Target, a branched-chain amino acid aminotransferase from Sporosarcina: MITKWMKNYIAEHESQEGLPLNPQQKEFLEKKELLSPDMKVIEAQAFSPMYSLSNKETDEPLETPANTGDLAVSLVKTQPTSYLFAEDPLFATIGIDGVVLEMDDVFETVTALFGLQVQKKHGEWLKKYIDAQLGTAPGTRSLMFSADDGLWDVNIALDYVDGFSDTNTFDETLALVYNFVFTMLVALEDEA

Starting design, an 85-residue minibinder: GLEEMARQVDAAIERVEDPRKRAALEALRAAVDEERPQVILDALESDGGMTLLNPFLPEDARPGRRARNELFRKFQAVVYRHFGQ

Modelled complex:
């Protein structure tokens, strides 16, 4: 699963200038012996997301600042009627379609909500893994399989993710989400 | 509260025609009657919870992921508040 998606990434992005990888991707590919000796590795930027700010109740688009990625994620706390949607081509390497970042008014946490392309049969494993990583406090996570989308609806409270602070930028926060999902998928593939 | 959750599940049972979806909703309803928080939460994360959120396909526009998540989180909060203090 993660191996296949990373092989697709290599096929699409390898060039004469090299292959852009972040440190986690590089370590994984080295461990799997998927980097040829001649392949140049370029230290990649973490992300180049396209951000969209929207009203929570109406889903109507709002003006999205040009420098959104540099803004603190606490923006979703100070503007709790808004949510931020992020798209990035790298999300295909971890089987997610996009990330909603918002304040969860019920549990008062900053949350990431996304669709995850993992087979339904892995649901109990996913629950156990996320509970082991984030704990089981109320509102820490939800996992619901959508048969019509063929995806898991995954919601995690970022307040419980190691390295998260609401002073982190949106770019840094997406990197935390990416790394969490990447690590989870590696663990799933190794134990499956 | 919990009584309102029960009413919403009962309404969904009345609307659904698919026997498998009805059985999943009835399992969720039974979990609410048992008043055991972990049983209710497990049922909400199963096919019963998803069926509650998408009551009639293909006739109804399906709620998007955000709408499904919001309703689910509200039900989680009802369970935690009722049983967890």
């Amino acid at each position: 699963m993660i191996t296949k998606w990373m092989k697709n990434y290599i096929a699409e992005h390898e060039s004469q200038e090299g292959l852009p990888l972040n440190p986690q991707q590089k370590e994984f590919l080295e461990k799997k012996e998927l980097l040829s000796p001649d392949m140049k590795v370029i230290e990649a930027q973490a992300f180049s997301p396209m951000y969209s700010l929207s009203n929570k109740e109406t889903d109507e688009p709002l003006e999205t600042p040009a420098n959104t990625g540099d803004l603190a994620v606490s923006l979703v706390k100070t503007q709790p009627t808004s949510y931020l949607f992020a798209e990035d081509p790298l999300f295909a390497t971890i089987g997610i379609d996009g990330v909603v970042l918002e304040m969860d008014d019920v549990f008062e946490t900053v949350t990431a909500l996304f669709g995850l392309q993992v087979q339904k049969k892995h649901g109990e494993w996913l629950k156990k893994y996320i509970d082991a990583q984030l704990g089981t406090a109320p509102g820490t996570r939800s996992l619901m399989f959508s048969a019509d989308d063929g995806l898991w609806d995954v919601n995690i409270a970022l307040d419980y993710v190691d390295g998260f602070s609401d002073t982190n930028t949106f770019d840094e926060t997406l990197a935390l989400v990416y790394n969490f999902v990447f690590t989870m998928l590696v663990a799933l593939e190794d134990e499956a | 509260g919990l009584e309102e959750m029960a009413r919403q599940v009962d309404a969904a049972i009345e609307r659904v025609e698919d026997p498998r979806k009805r059985a999943a909703l009835e399992a969720l309803r039974a979990a609410v009657d048992e008043e055991r928080p972990q049983v209710i939460l497990d049922a909400l994360e199963s096919d019963g919870g998803m069926t509650l959120l998408n009551p009639f396909l293909p006739e109804d526009a399906r709620p998007g992921r955000r709408a499904r998540n919001e309703l689910f989180r509200k039900f989680q909060a009802v369970v935690y508040r009722h049983f967890g203090q």

The site lay mainly across the target's β-strands. It combined nonpolar side chains (F85, V100, F107, L113, M144) with many acidic ones, including D97, E102, D104 and D153. The binder met it chiefly with its fifth helix, through residues from R65 to Y80. All structures and binding effects described here were predicted by computation, and none was measured.

The first mutant changed F to Y at position 72, where the phenylalanine rested against target S142 and M144. It was predicted to be tolerated, ranking about level with the starting design, which remained the running best. The tyrosine kept the same neighbors, suggesting that the ring did the packing and the hydroxyl added little.

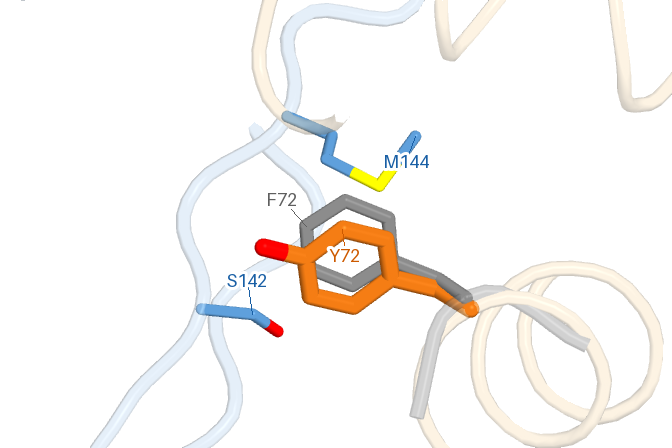
F to Y at position 72, with the old side chain in gray, the new one in orange, and target S142 and M144 in blue. Each close-up shows one of several predicted models, with close polar atoms joined by dashes; only those that persist from model to model count as bonds in the text.

R to Q at position 66 replaced an arginine that formed salt bridges with target D59 and E102, hydrogen-bonded to the K56 backbone, and lay against K56, Y83 and V100. The substitution was computed to be neutral and was not kept. The glutamine touched target Y83, V100 and L113, while binder R73 gained a hydrogen bond to target N155. The lost salt bridges were apparently dispensable or compensated.

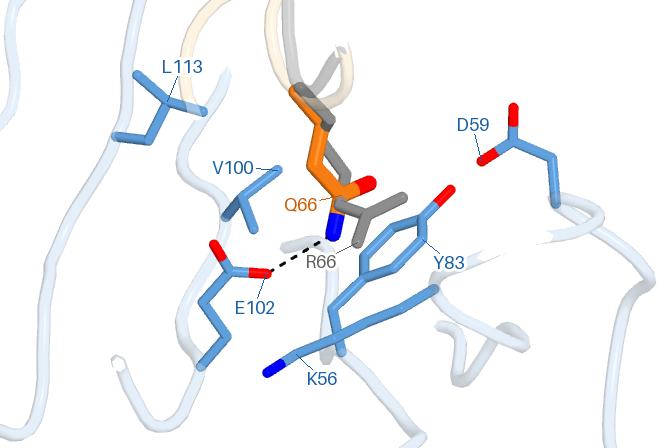
R to Q at position 66, among target K56, D59, Y83, V100, E102 and L113.

One mutant combined E to Y at position 45, L to M at position 53 and R to K at position 62. On the target, the glutamate had paired with K127 and R141, the leucine had touched M144, and the arginine had paired with D148. This mutant underperformed the running best in silico. The tyrosine settled against target S142, L143 and M144, but neither the methionine nor the lysine found a steady partner. The new packing probably did not repay the lost interactions.

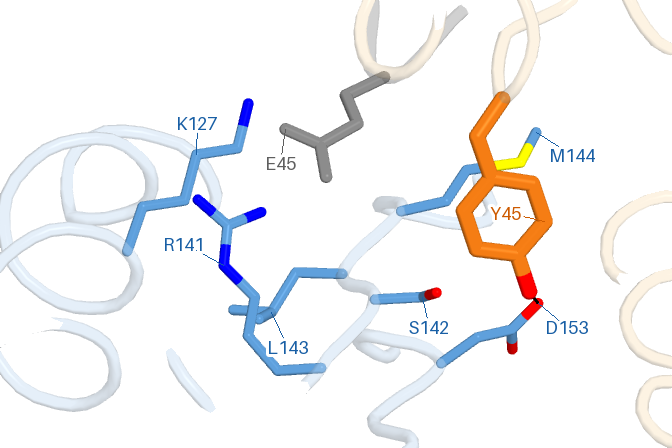
E to Y at position 45, with target K127, R141, S142, L143 and M144.

E to Q at position 45 came with F to Y at position 72 and Y to R at position 80. The old residues had contacted, respectively, target K127 and R141, S142 and M144, and F107 and P138. The combination was predicted to be severely damaging. No reliable bound arrangement emerged, so contacts could not explain the result. Since Y72 had been tolerated alone, suspicion fell on the other substitutions or on their combined effect.

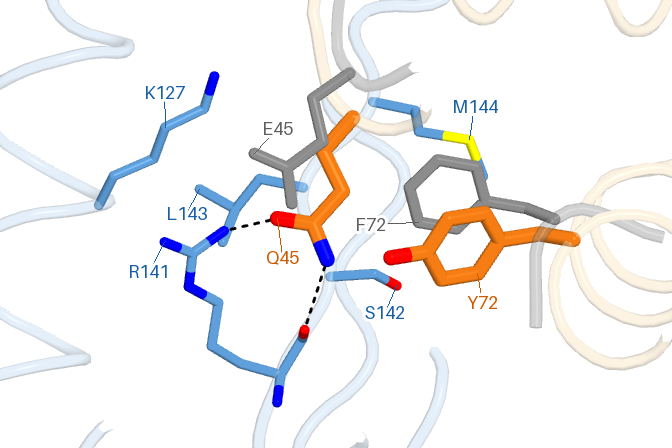
E to Q at position 45 and F to Y at position 72, with target K127, R141, S142 and M144.

Another mutant joined R to K at position 65 with F to Y at position 72 and Y to R at position 80. Binder R65 had bridged target D97 and D153 while lying against L113 and F114, and the aromatics had covered the target's M144 and F107 patches. By the score, the mutant was far inferior, and it could not be placed on the target with confidence. Shortening residue 65 or losing the ring at 80 may have mattered, but neither was tested alone.

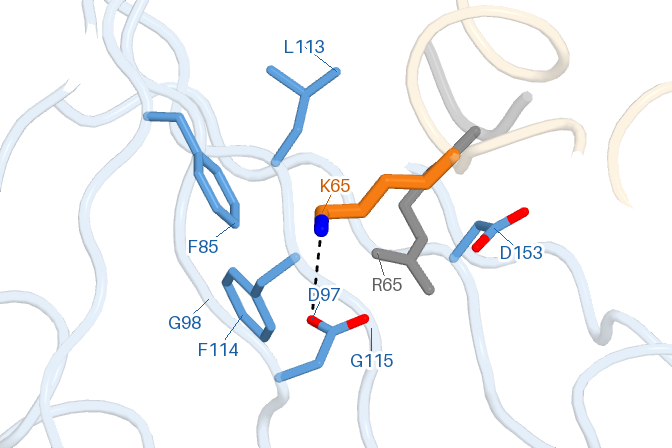
R to K at position 65, with target D97, L113, F114 and D153.

R to M at position 68, N to L at position 69 and R to F at position 73 were made together. Binder R68 had paired with target D149 and D153, and binder N69 had touched target L113 and hydrogen-bonded to N155. Binder R73 had paired with target D104 and contacted F107 and G139. The mutant was predicted to bind much more weakly. The methionine only grazed target M144, while the leucine and phenylalanine packed without the former polar bonds. Binder E70 also came near the like-charged target E102. Nonpolar side chains probably left the acidic surface poorly compensated.

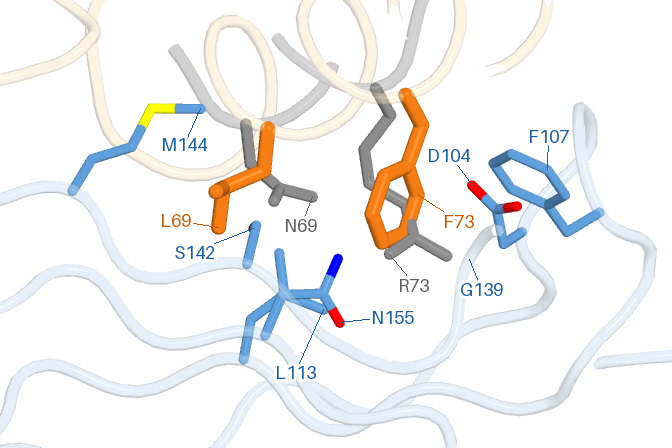
R to F at position 73 and N to L at position 69, with target D104, F107, L113 and N155.

The next mutant carried E to K at position 45, N to H at position 69 and F to Y at position 72. The original residues had met target K127 and R141, L113 and N155, and S142 and M144, respectively. The set was computed to be highly unfavorable and gave no trustworthy model of the complex. Charge repulsion at 45 and crowding at 69 were plausible causes, with no contacts to confirm either.

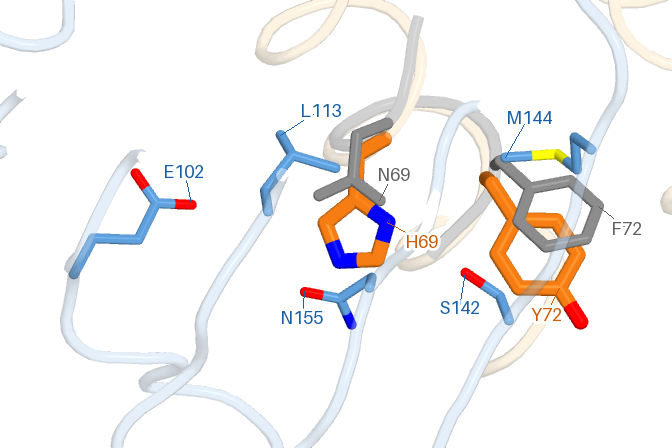
N to H at position 69 and F to Y at position 72, with target L113, S142, M144 and N155.

R to I at position 66 put a branched hydrocarbon in place of the arginine that reached target K56, D59, Y83, V100 and E102. Predicted binding was about unchanged, and the starting design stayed the running best. The isoleucine still touched target Y83 and V100, and binder N69 and R73 gained hydrogen bonds to target E102 and N155, respectively. As with glutamine, retained packing and help from neighbors may have covered the loss of charge.

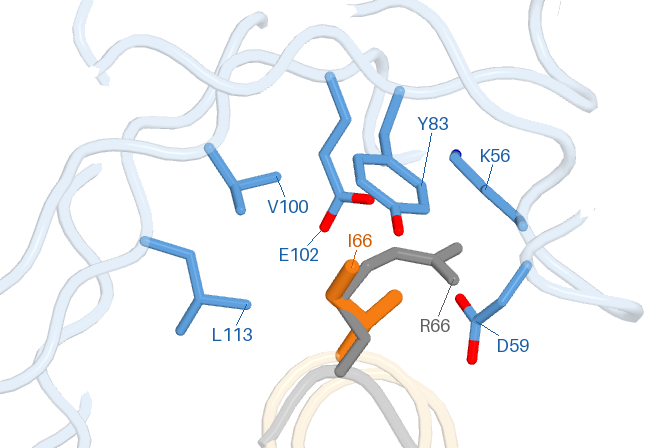
R to I at position 66, among target K56, D59, Y83, V100 and E102.

M to G at position 50, R to G at position 62 and Q to R at position 76 altered residues that had touched, in turn, target M144 and S146, D148, and F107. In silico, the mutant underperformed by a wide margin. Its position on the target was too uncertain to interpret. Glycine removes side-chain contacts and loosens the backbone, which may have contributed, though the new arginine could not be excluded.

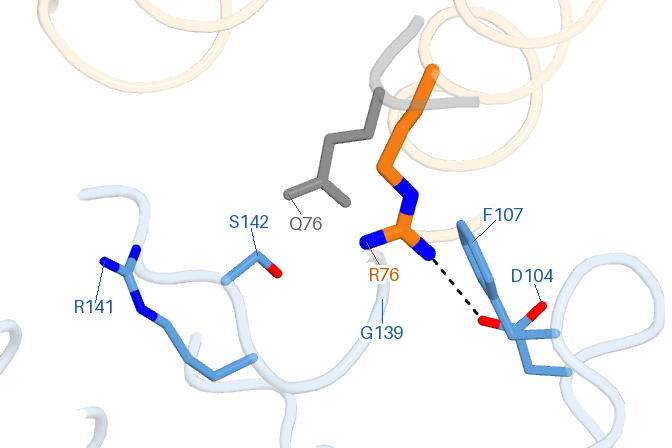
Q to R at position 76, with target D104, F107, G139, R141 and S142.

P to I at position 63 changed a loop residue that had no steady contact with the target. This mutant was predicted to bind more tightly and became the running best, so I63 was carried forward. The isoleucine lay against target D59, and binder R62 exchanged its salt bridge with target D148 for packing against F85 and V100. Replacing the rigid proline probably let the loop fit this partly nonpolar surface more closely.

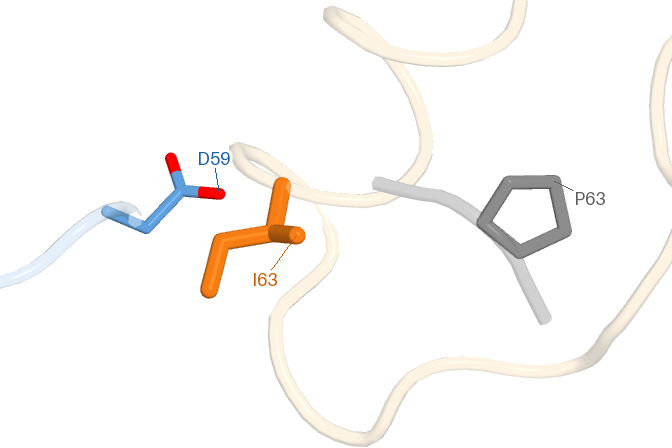
P to I at position 63 beside target D59, with the old binder laid onto the new pose.

On that background came R to K at position 65, R to Q at position 73 and K to Y at position 74. Binder R65 had bridged target D97 and D153, and binder R73 had engaged target D104, V106, F107, G139 and N155. Binder K74 had only brushed target V106. Together the substitutions were predicted to be strongly damaging. The new lysine kept the salt bridge to target D97 but lost the one to D153, the glutamine only hydrogen-bonded to target D104, and the tyrosine made no lasting contact. Poorer charge pairing was a likely cause.

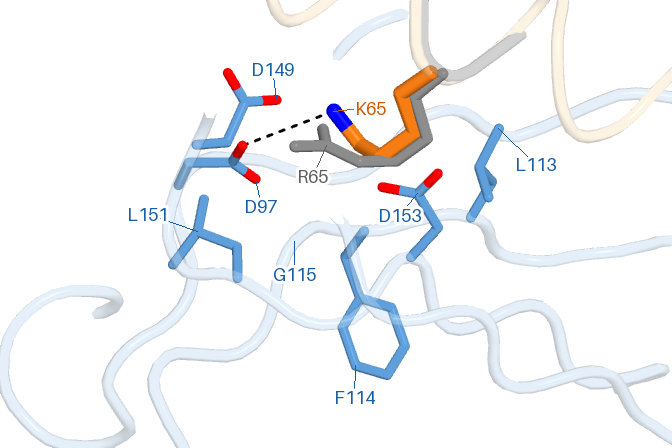
R to K at position 65, with target D97, L113, F114, G115 and D153.

N to R at position 69 replaced the small amide that touched target L113 and hydrogen-bonded to N155. The result was far inferior to the running best by the score. The arginine retained only the contact with target L113, and binder R65 lost its packing against target L113 and G115. The position seemed to have little room for a larger residue, consistent with the earlier mutants containing leucine or histidine there.

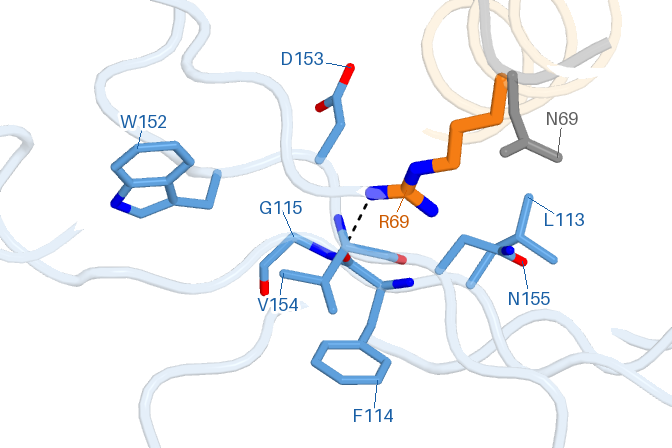
N to R at position 69, with target L113, G115, D153 and N155.

L to H at position 57 was combined with R to K at position 65 and R to M at position 68. The leucine had no stable target contact, whereas the arginines had together engaged target D97, D149 and D153. Much weaker binding was predicted. The histidine found no partner, and the lysine kept the salt bridges but no longer lay along target L113, F114 and G115. The methionine touched target M144 and D153 without any charge to offer. Either loss could have weakened the hold on this acidic cluster.

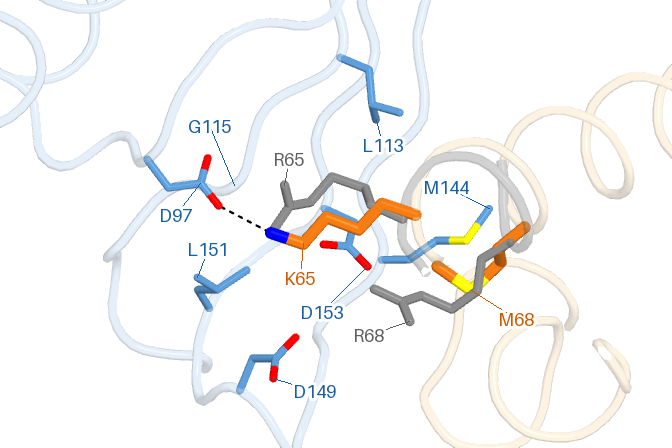
R to K at position 65 and R to M at position 68, with target D97, L113, M144, D149 and D153.

R to Y at position 66 exchanged the arginine that paired with target D59 and E102 and lay against K56, Y83, V100 and L113. The substitution was computed to be unfavorable. The tyrosine kept much of the packing and hydrogen-bonded to target E102, but binder R62 and I63 lost their contacts with target V100 and D59, and binder E70 approached target E102. Because glutamine and isoleucine had been tolerated, albeit before I63 was present, the bulky ring seemed a likelier cause than the missing charge.

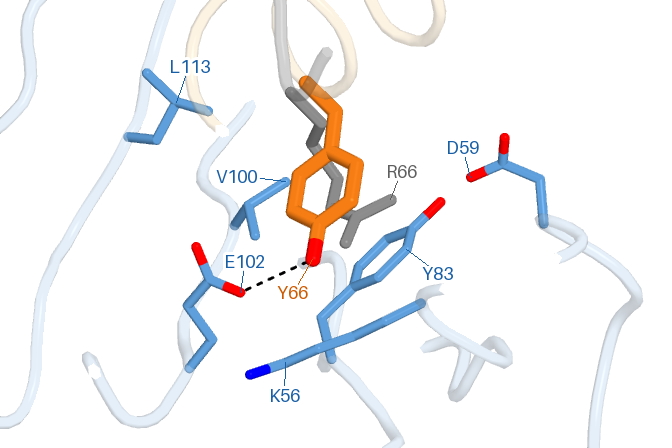
R to Y at position 66, among target K56, D59, Y83, V100 and E102.

G to P at position 64, E to R at position 70 and R to Q at position 73 were introduced together. Neither the glycine nor the glutamate had steadily touched the target, while the arginine had paired with target D104 and contacted V106, F107, G139 and N155. The mutant outperformed the running best in silico and replaced it. Binder R70 formed a salt bridge with target E57, the glutamine hydrogen-bonded to target D104, and binder R62 shifted onto target D59. The charge reversal plausibly suited the acidic surface, and the proline, which made no contact, may have steadied the start of the helix. No substitution could be credited individually.

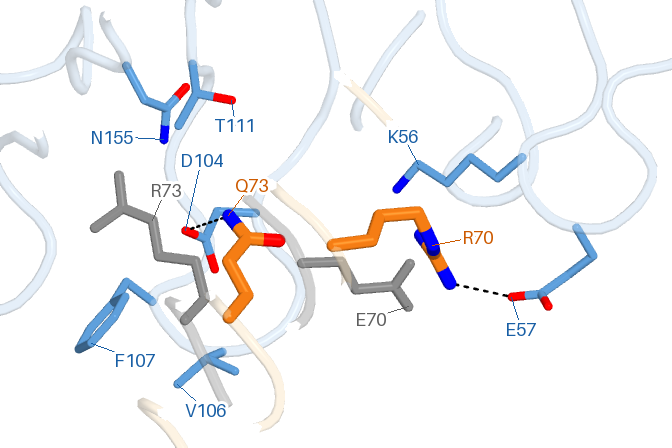
R to Q at position 73 and E to R at position 70, with target E57, D104, V106, F107 and N155.

The best design overall carried I63, P64, R70 and Q73. It was far superior to the start by the score, and its interface was predicted with confidence.

Final sequence: GLEEMARQVDAAIERVEDPRKRAALEALRAAVDEERPQVILDALESDGGMTLLNPFLPEDARIPRRARNRLFQKFQAVVYRHFGQ

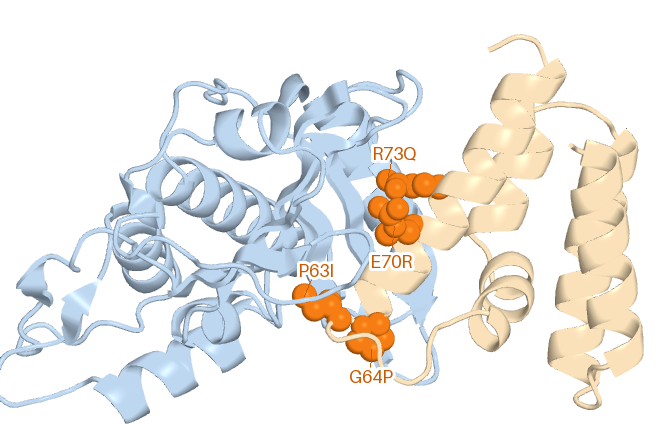
The whole final complex, with the target in pale blue, the binder in pale orange and side chains that differ from the start as orange spheres.

Against this target, the predictions favored a helix that met acidic residues with positive charge. In the best design, arginines at 65 and 68 held target D97, D149 and D153, and another at 70 reached target E57. A small asparagine was preferred at 69. Binder M50 and F72 covered target M144, with tyrosine also accepted at 72, and binder Y80 rested on target F107 and P138. Isoleucine was favored over proline at 63, where it finally lay against target Y83, F85 and V100. Acidic binder residues at 45 and 47 answered target R141 and K120.

Position 66 accepted arginine, glutamine or isoleucine, and position 73 could hold glutamine alongside P64 and R70. The predictions argued most directly against arginine at 69 and tyrosine at 66. On evidence from combined substitutions only, they also disfavored lysine at 65, methionine at 68, arginine at 80, glycine at 50 and 62, and removing the acid at 45.